Engineering an antibody Fv against a plasmid stabilization system protein

The target is the plasmid stabilization system protein of Aquisphaera giovannonii: MSVSRRSPAYQIDGRVSIALDALDERQRRAVGAMIANRDRFLESTSDPSRIRKISRTRPLYALEAPDGLRVIYSHVGDEIVVMDLMHQATLDQFRRKTSLPNDRRVKGEEIHQEVS

The starting antibody Fv, with each chain numbered sequentially, is: VH: EVQLQESGPSLVKPSQTLSLTCSVTGDSVSSNNWSWIRKFPGNKLEYMGYIRYDGDTNYHPSLKSRISITRDTSKNQYYLQLNSVTTEDTATYYCARSGLDYWGQGTSVTVSS VL: DIVLTQSPATLSVTPGDSVSLSCRASQSTLLRMHWYQQKSHESPRLLIKYTSKLASGIPSRFSGSGSGTDFTLSINSVETEDFGMYFCQQAHPLTVTFGGGTKLEIK

The two are predicted to dock like this:
């Protein structure tokens, strides 16, 4: 009989726990149910129309959650790491900034941010 | 219970546009994401694409130049248009909720002169 | 796109036999492998979700397993109602593709 000593295949970063604590009770329960364990997470990510790849080169994804929330995770092989929780607007800002700083001539194409 | 029903012509001539309707009950087209799938003679399944609750679409790359998926939220319906059909588009067409947990009964479409 | 190759194309068995159907992916599916049954003149029916979870209402003689690129649908003691087509389907990272199917038929 052999015993596998593989590391846990499902991890939730502490940033997610902190972000969950900042939500109202209804939101916390909804998101918490989606990421509660590996089986729940696999079920929550089974519809590709609710998932967006957020990096061209890294295996980073955003899962749609209620109220404009997005669950940021990585999935490589059998290893899943739930990395962050943020609103769609915040994610959109990060994606714009990460696509801006390269050799592209962004200054000639000014980016207008709408500030609330 | 969520129910989907396809409707449209069963026969379309080559070079014409195939237009199908999916009528949804038990759920709202504006609250979920909705797909079209087809099954060719010989049992090959092809996922054609989806429309999201916010109207954004995603299409299979091989169909991208000729497919359009649209919706009418007031009628609780969504639609498939496939342009410039050939006999190779002969198939049974299914609408489905994008998690593929609820499917219509399918509608057989033949493309023939 | 991820290509799914199902084998065998046809599997002829006698009721009561136990069988395994294979689905091989051209690259990792990230464990989002699903299995459908389609009998003649019916819509596909979901059997197994995300590799190994039995869908609601599906008999326990069906089971799924696998990881990486190699996935298996198992039927313990095939019943006459089980004959038909079986499709694997992957839904991650962002595409939906189906395997070519395995026909399970009576020997």

All structures, and all gains, losses and ties in binding, are computed estimates rather than measurements.

Step 1 puts glutamine in place of L:Arg32, glutamate in place of L:Lys53 and asparagine in place of L:Pro93 (H: and L: mark the binder's heavy and light chains; target residues have no prefix). The complex is predicted to hold together far less tightly than with the starting Fv, which remains the working design. Originally, L:Arg32 hydrogen-bonds to Thr45 and His75, L:Lys53 forms a salt bridge with Glu43, and L:Pro93 rests against Tyr61. The variant cannot be placed reliably. Repulsion between the new glutamate and Glu43 is plausible, but any of the mutations could contribute.

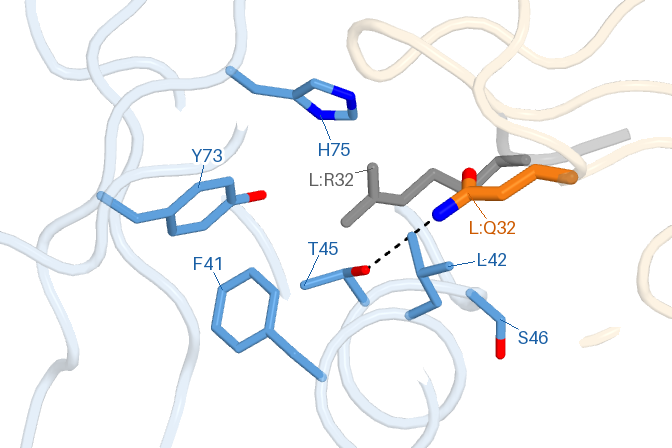
Glutamine (orange) in place of L:Arg32 (gray), with target residues including Thr45 and His75 in blue. Only one of the repeated predictions is pictured each time, with dashes for its possible hydrogen bonds; the text follows the consensus of the predictions, so the two can differ.

Step 2 puts glycine in place of H:Asn58, serine in place of L:Thr29 and glutamine in place of L:Thr95. So altered, the Fv is predicted to bind more readily, and it becomes the working design. None of the old residues makes steady contact. The glycine only grazes Gln113, the serine brushes His75, Gly77 and Asp78, and the glutamine has no lasting partner. The gain may come from a shift of the binder, which sacrifices some contacts but lets H:Tyr50 hydrogen-bond to Gln113, and H:Ser98 to Asp47 and Ser49.

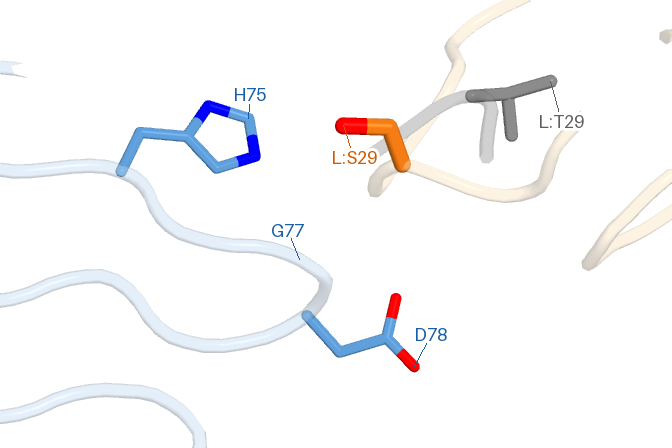
Serine in place of L:Thr29, with His75, Gly77 and Asp78.

Step 3 puts glycine in place of H:Thr57, proline in place of H:Gly58 and lysine in place of L:Arg32. In this variant, modelled binding is weaker than in the working design, which stands. Lysine preserves the arginine's current contacts, a salt bridge with Asp39 and packing against Leu42. The heavy-chain positions lose their faint contacts around Gln113, and as the binder shifts, H:Tyr50 and H:Tyr53 lose hydrogen bonds to Gln113 and Glu64, respectively. Flexible glycine beside rigid proline may reshape their loop.

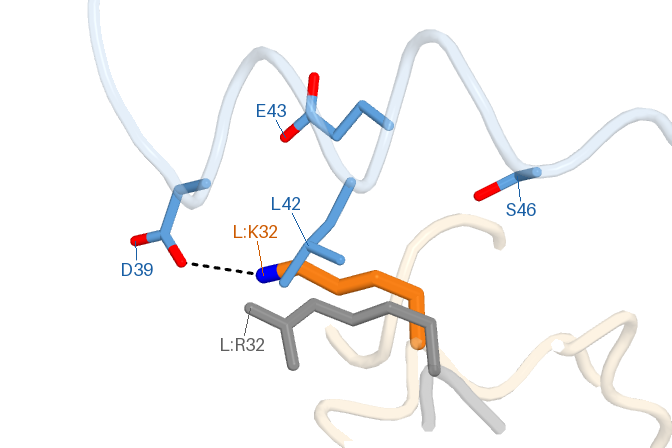
Lysine in place of L:Arg32, with Asp39 and Leu42.

Step 4 puts serine in place of H:Asp56 and arginine in place of H:Tyr59. Against this target, the variant is predicted to be about as good a binder as the working design, and is not kept. Serine trades a salt bridge with the target's Arg52 for packing against Ile111. Where tyrosine only skims the target, arginine hydrogen-bonds to His112 and pairs its backbone with Gln113 and Val115. Gains and losses appear to cancel.

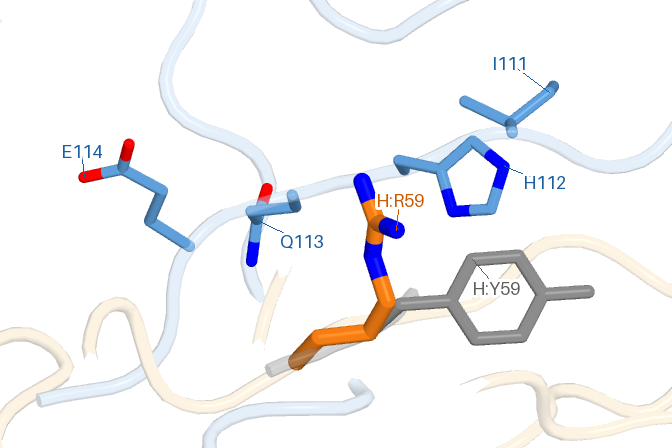
Arginine in place of H:Tyr59, with His112 and Gln113.

Step 5 puts isoleucine in place of H:Tyr53 and tryptophan in place of L:Leu94. Following these mutations, the Fv is expected to bind less tightly, so both are dropped. Isoleucine loses the tyrosine's hydrogen bond and packing with Glu64. Leucine nestles among Pro48, Ile51, Lys53, Tyr61 and Gln113, whereas tryptophan engages Tyr61 and His112 in a shifted complex, perhaps because it is too bulky for the same niche.

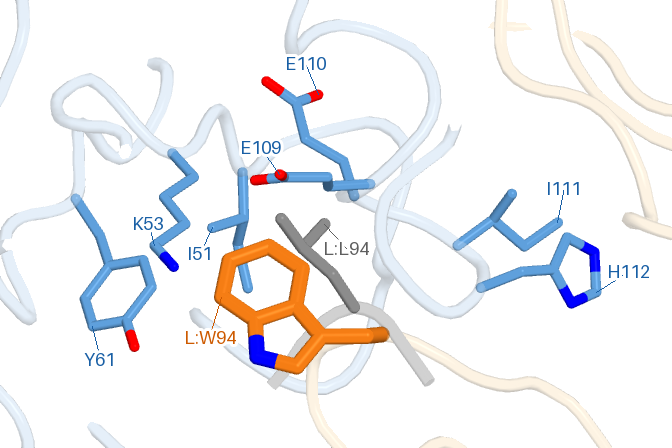
Tryptophan in place of L:Leu94, with Ile51, Tyr61 and His112.

Step 6 puts phenylalanine in place of H:Tyr59 and arginine in place of L:Tyr50. The resulting complex is predicted to be far looser, and the working design stays. Phenylalanine gains a backbone hydrogen bond with His112 and packs against Glu114. Arginine keeps the packing against Glu43 and adds a salt bridge to it, but loses Ser46. These mostly favorable contacts do not explain so large a decline.

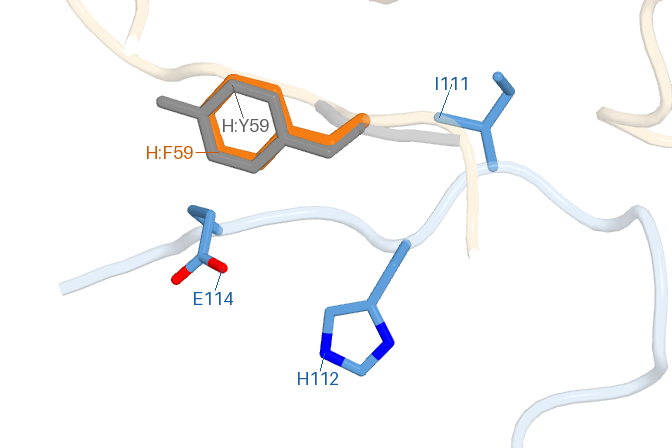
Phenylalanine in place of H:Tyr59, with His112 and Glu114.

Step 7 puts glycine in place of H:Asn33. Thus changed, the Fv is computed to bind far less readily, so asparagine stays. It both hydrogen-bonds to and packs against Ser49, and without it no dependable arrangement emerges. Glycine has no side chain to supply those contacts and may also loosen the loop.

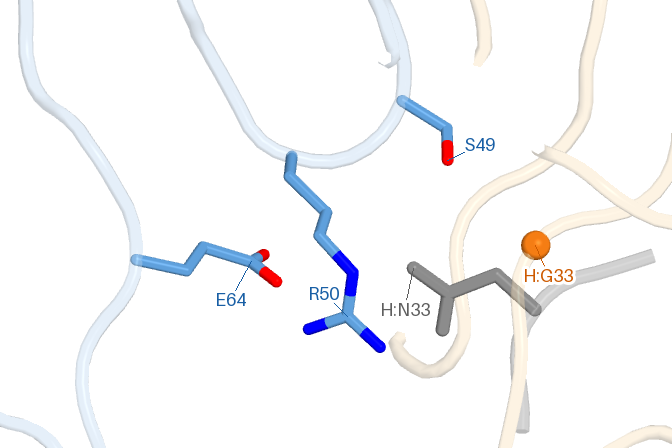
Glycine in place of H:Asn33, with Ser49, Arg50 and Glu64.

Step 8 puts asparagine in place of H:Ser98. In this variant, predicted binding is far weaker than in the working design, and serine is retained. Serine hydrogen-bonds to both Asp47 and Ser49, while the variant's position on the target is uncertain. Asparagine is also polar, so the site probably depends on the hydroxyl's small size and exact reach.

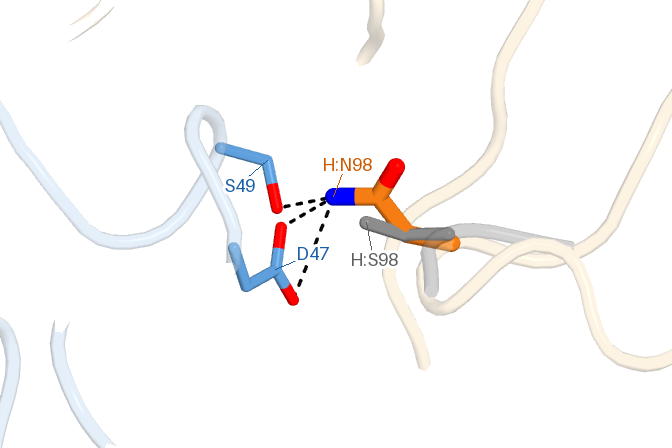
Asparagine in place of H:Ser98, with Asp47 and Ser49.

Step 9 puts glutamine in place of L:Tyr50. For this target, the variant is predicted to be a better binder, and it becomes the working design. Tyrosine simply lies against Glu43 and Ser46; glutamine keeps the Glu43 packing and hydrogen-bonds to Ser46. A neutral amide seems to suit this polar helical surface better than a ring or the arginine of step 6. Elsewhere, the L:Ser29 backbone gains a hydrogen bond to His75, although some packing is lost.

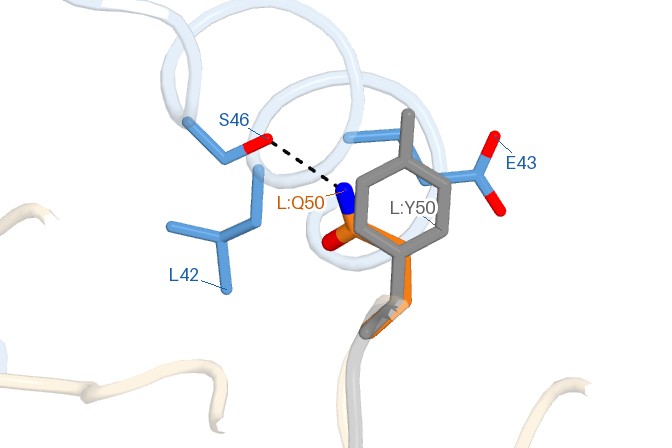
Glutamine in place of L:Tyr50, with Glu43 and Ser46.

Step 10 puts serine in place of H:Tyr53, tyrosine in place of L:Pro93 and tryptophan in place of L:Leu94. After these mutations, the Fv is expected to bind far less tightly, and none is kept. The new tyrosine retains proline's packing and adds hydrogen bonds to Tyr73 and His75. However, serine scarcely reaches Glu64, and tryptophan leaves Pro48, Lys53 and Tyr61 to lie along Ile111, His112 and Gln113. As in step 5, the binder shifts and H:Tyr50 loses its bond to Gln113, and these losses may outweigh the additions.

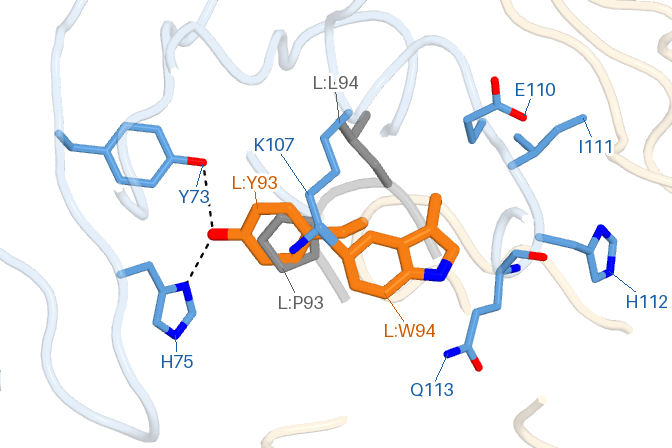
Tyrosine in place of L:Pro93 and tryptophan in place of L:Leu94, with Tyr73, His75, Ile111 and His112.

Step 11 puts leucine in place of H:Ser98 and glycine in place of L:Pro93. The complex is predicted to be far less tight than the working design's, and the pair is discarded. No trustworthy structure results. Leucine cannot reproduce serine's hydrogen bonds to Asp47 and Ser49, a likely cause given step 8, although removing proline's packing against Tyr61 and His75 is not tested separately.

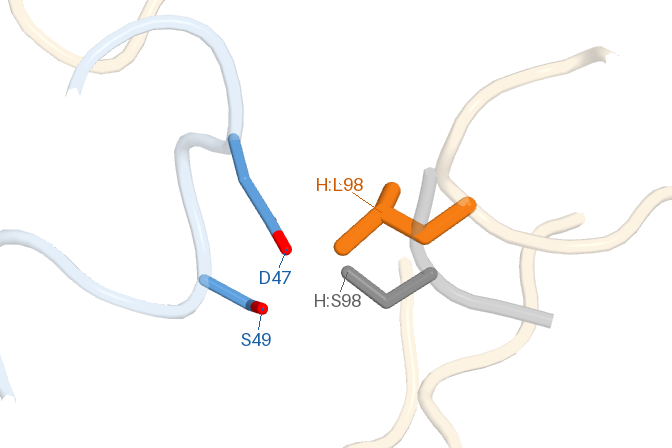
Leucine in place of H:Ser98, with Asp47 and Ser49.

Step 12 puts phenylalanine in place of H:Tyr50 and serine in place of H:Gly58. Carrying both, the Fv is computed to bind less readily, so neither is adopted. Phenylalanine packs against Pro48 and Ser49 but lacks the hydroxyl that bonds to Gln113, and serine loses glycine's faint touch there. The binder also shifts, breaking the salt bridge from H:Arg52 and the hydrogen bond from H:Tyr53 to Glu64. These lost polar links probably matter.

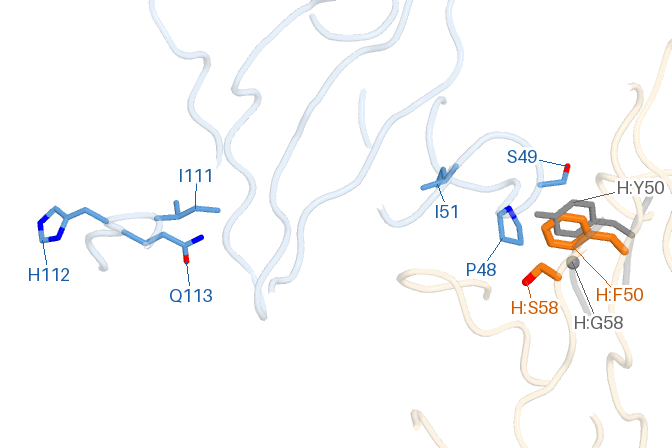
Phenylalanine in place of H:Tyr50 and serine in place of H:Gly58, with Pro48, Ser49 and Gln113.

Step 13 puts lysine in place of L:Leu94. In this variant, the modelled hold on the target is far weaker, and leucine stays. Lysine hydrogen-bonds to the backbones of Pro48 and Ile51 and lies against Ile51 and Ile111, but gives up leucine's packing against Pro48, Lys53, Tyr61 and Gln113 as the binder moves. A positive charge probably fits poorly in this partly nonpolar niche beside the target's Lys53.

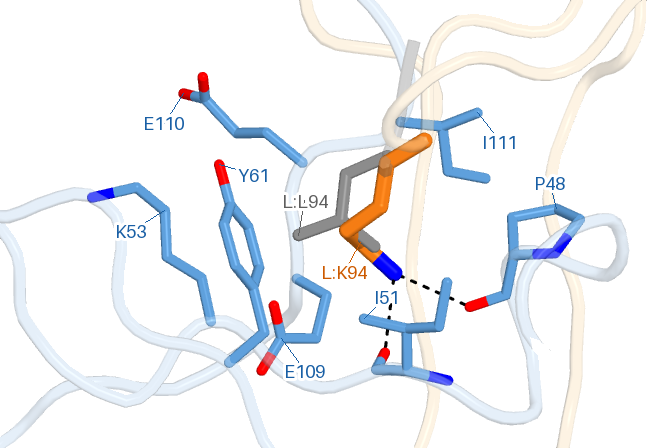
Lysine in place of L:Leu94, with Pro48, Ile51, Lys53 and Tyr61.

Step 14 puts tryptophan in place of H:Tyr50 and glycine in place of H:Arg52. Toward the target, the variant is predicted to be a far worse binder than the working design, and is set aside. Tryptophan packs against Ser49 and the target's Arg52 but loses the Gln113 hydrogen bond. Glycine forfeits the Glu64 salt bridge and a hydrogen bond to the Ser49 backbone. Removing a positive charge near Arg70 apparently does not compensate.

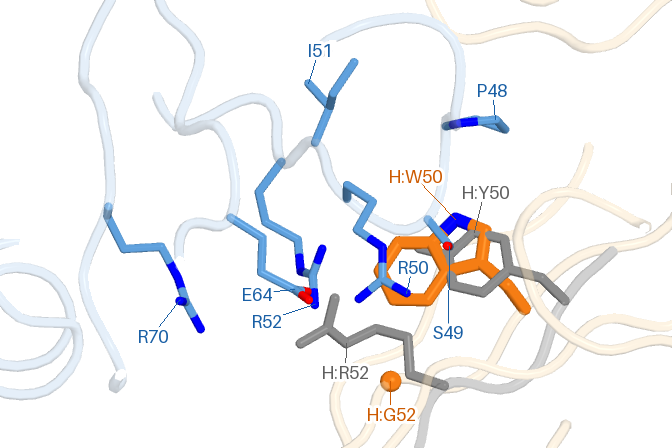
Tryptophan in place of H:Tyr50 and glycine in place of H:Arg52, with the target's Ser49, Arg52, Glu64 and Arg70.

Step 15 puts threonine in place of H:Tyr59 and glycine in place of L:Pro93. Following these mutations, the Fv is expected to bind more tightly, and both join the working design. Threonine turns a glancing contact into backbone pairing with His112, while glycine exchanges proline's packing for light contact with Pro48, Ile51 and Tyr61. Similar pairing appears in step 6, so it is no guarantee of improvement. Small adjustments may help, since H:His60 now hydrogen-bonds to Glu109, H:Tyr50 packs against Pro48 and H:Tyr53 against Glu64. Neither mutation can be credited alone.

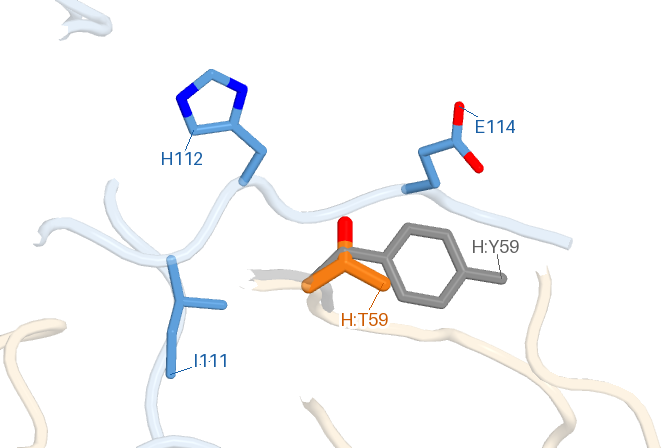
Threonine in place of H:Tyr59, with Ile111, His112 and Glu114.

The best design combines steps 2, 9 and 15 and is predicted to bind far better than the start: VH: EVQLQESGPSLVKPSQTLSLTCSVTGDSVSSNNWSWIRKFPGNKLEYMGYIRYDGDTGTHPSLKSRISITRDTSKNQYYLQLNSVTTEDTATYYCARSGLDYWGQGTSVTVSS VL: DIVLTQSPATLSVTPGDSVSLSCRASQSSLLRMHWYQQKSHESPRLLIKQTSKLASGIPSRFSGSGSGTDFTLSINSVETEDFGMYFCQQAHGLQVTFGGGTKLEIK

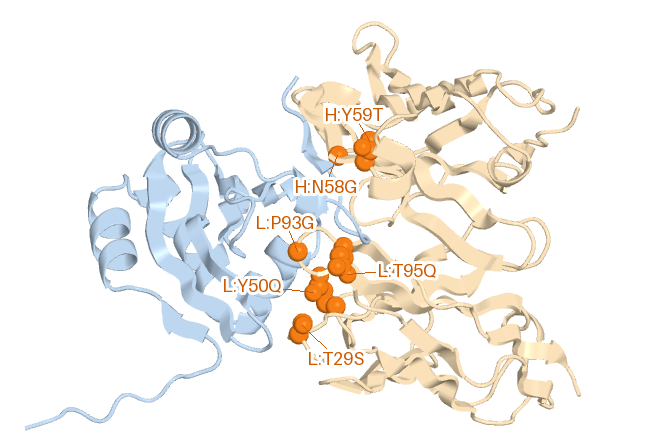
The final complex, with the target pale blue, the binder pale orange and side chains that differ from the start as orange spheres.

The predictions favor a binder that grips Asp47, Pro48 and Ser49, using a small hydroxyl at H:Ser98, an amide at H:Asn33 and a medium-sized nonpolar side chain at L:Leu94. On the less direct evidence of combined mutations, they favor H:Tyr50 with its hydroxyl for Gln113, and H:Arg52 and H:Tyr53 for Glu64. Along the acidic helix, the preferred design has neutral L:Gln50 reaching Ser46, with positive L:Arg32 and L:Lys53 facing Asp39 and Glu43. Small residues at H:Gly58, H:Thr59 and L:Gly93 accompany backbone pairing with the target's tail, from Ile111 to Glu114. The predictions argue against enlarging H:Ser98, stripping away H:Asn33's side chain, placing charge or probably bulk at L:Leu94, and buying new contacts at the cost of those with Glu64 and Gln113.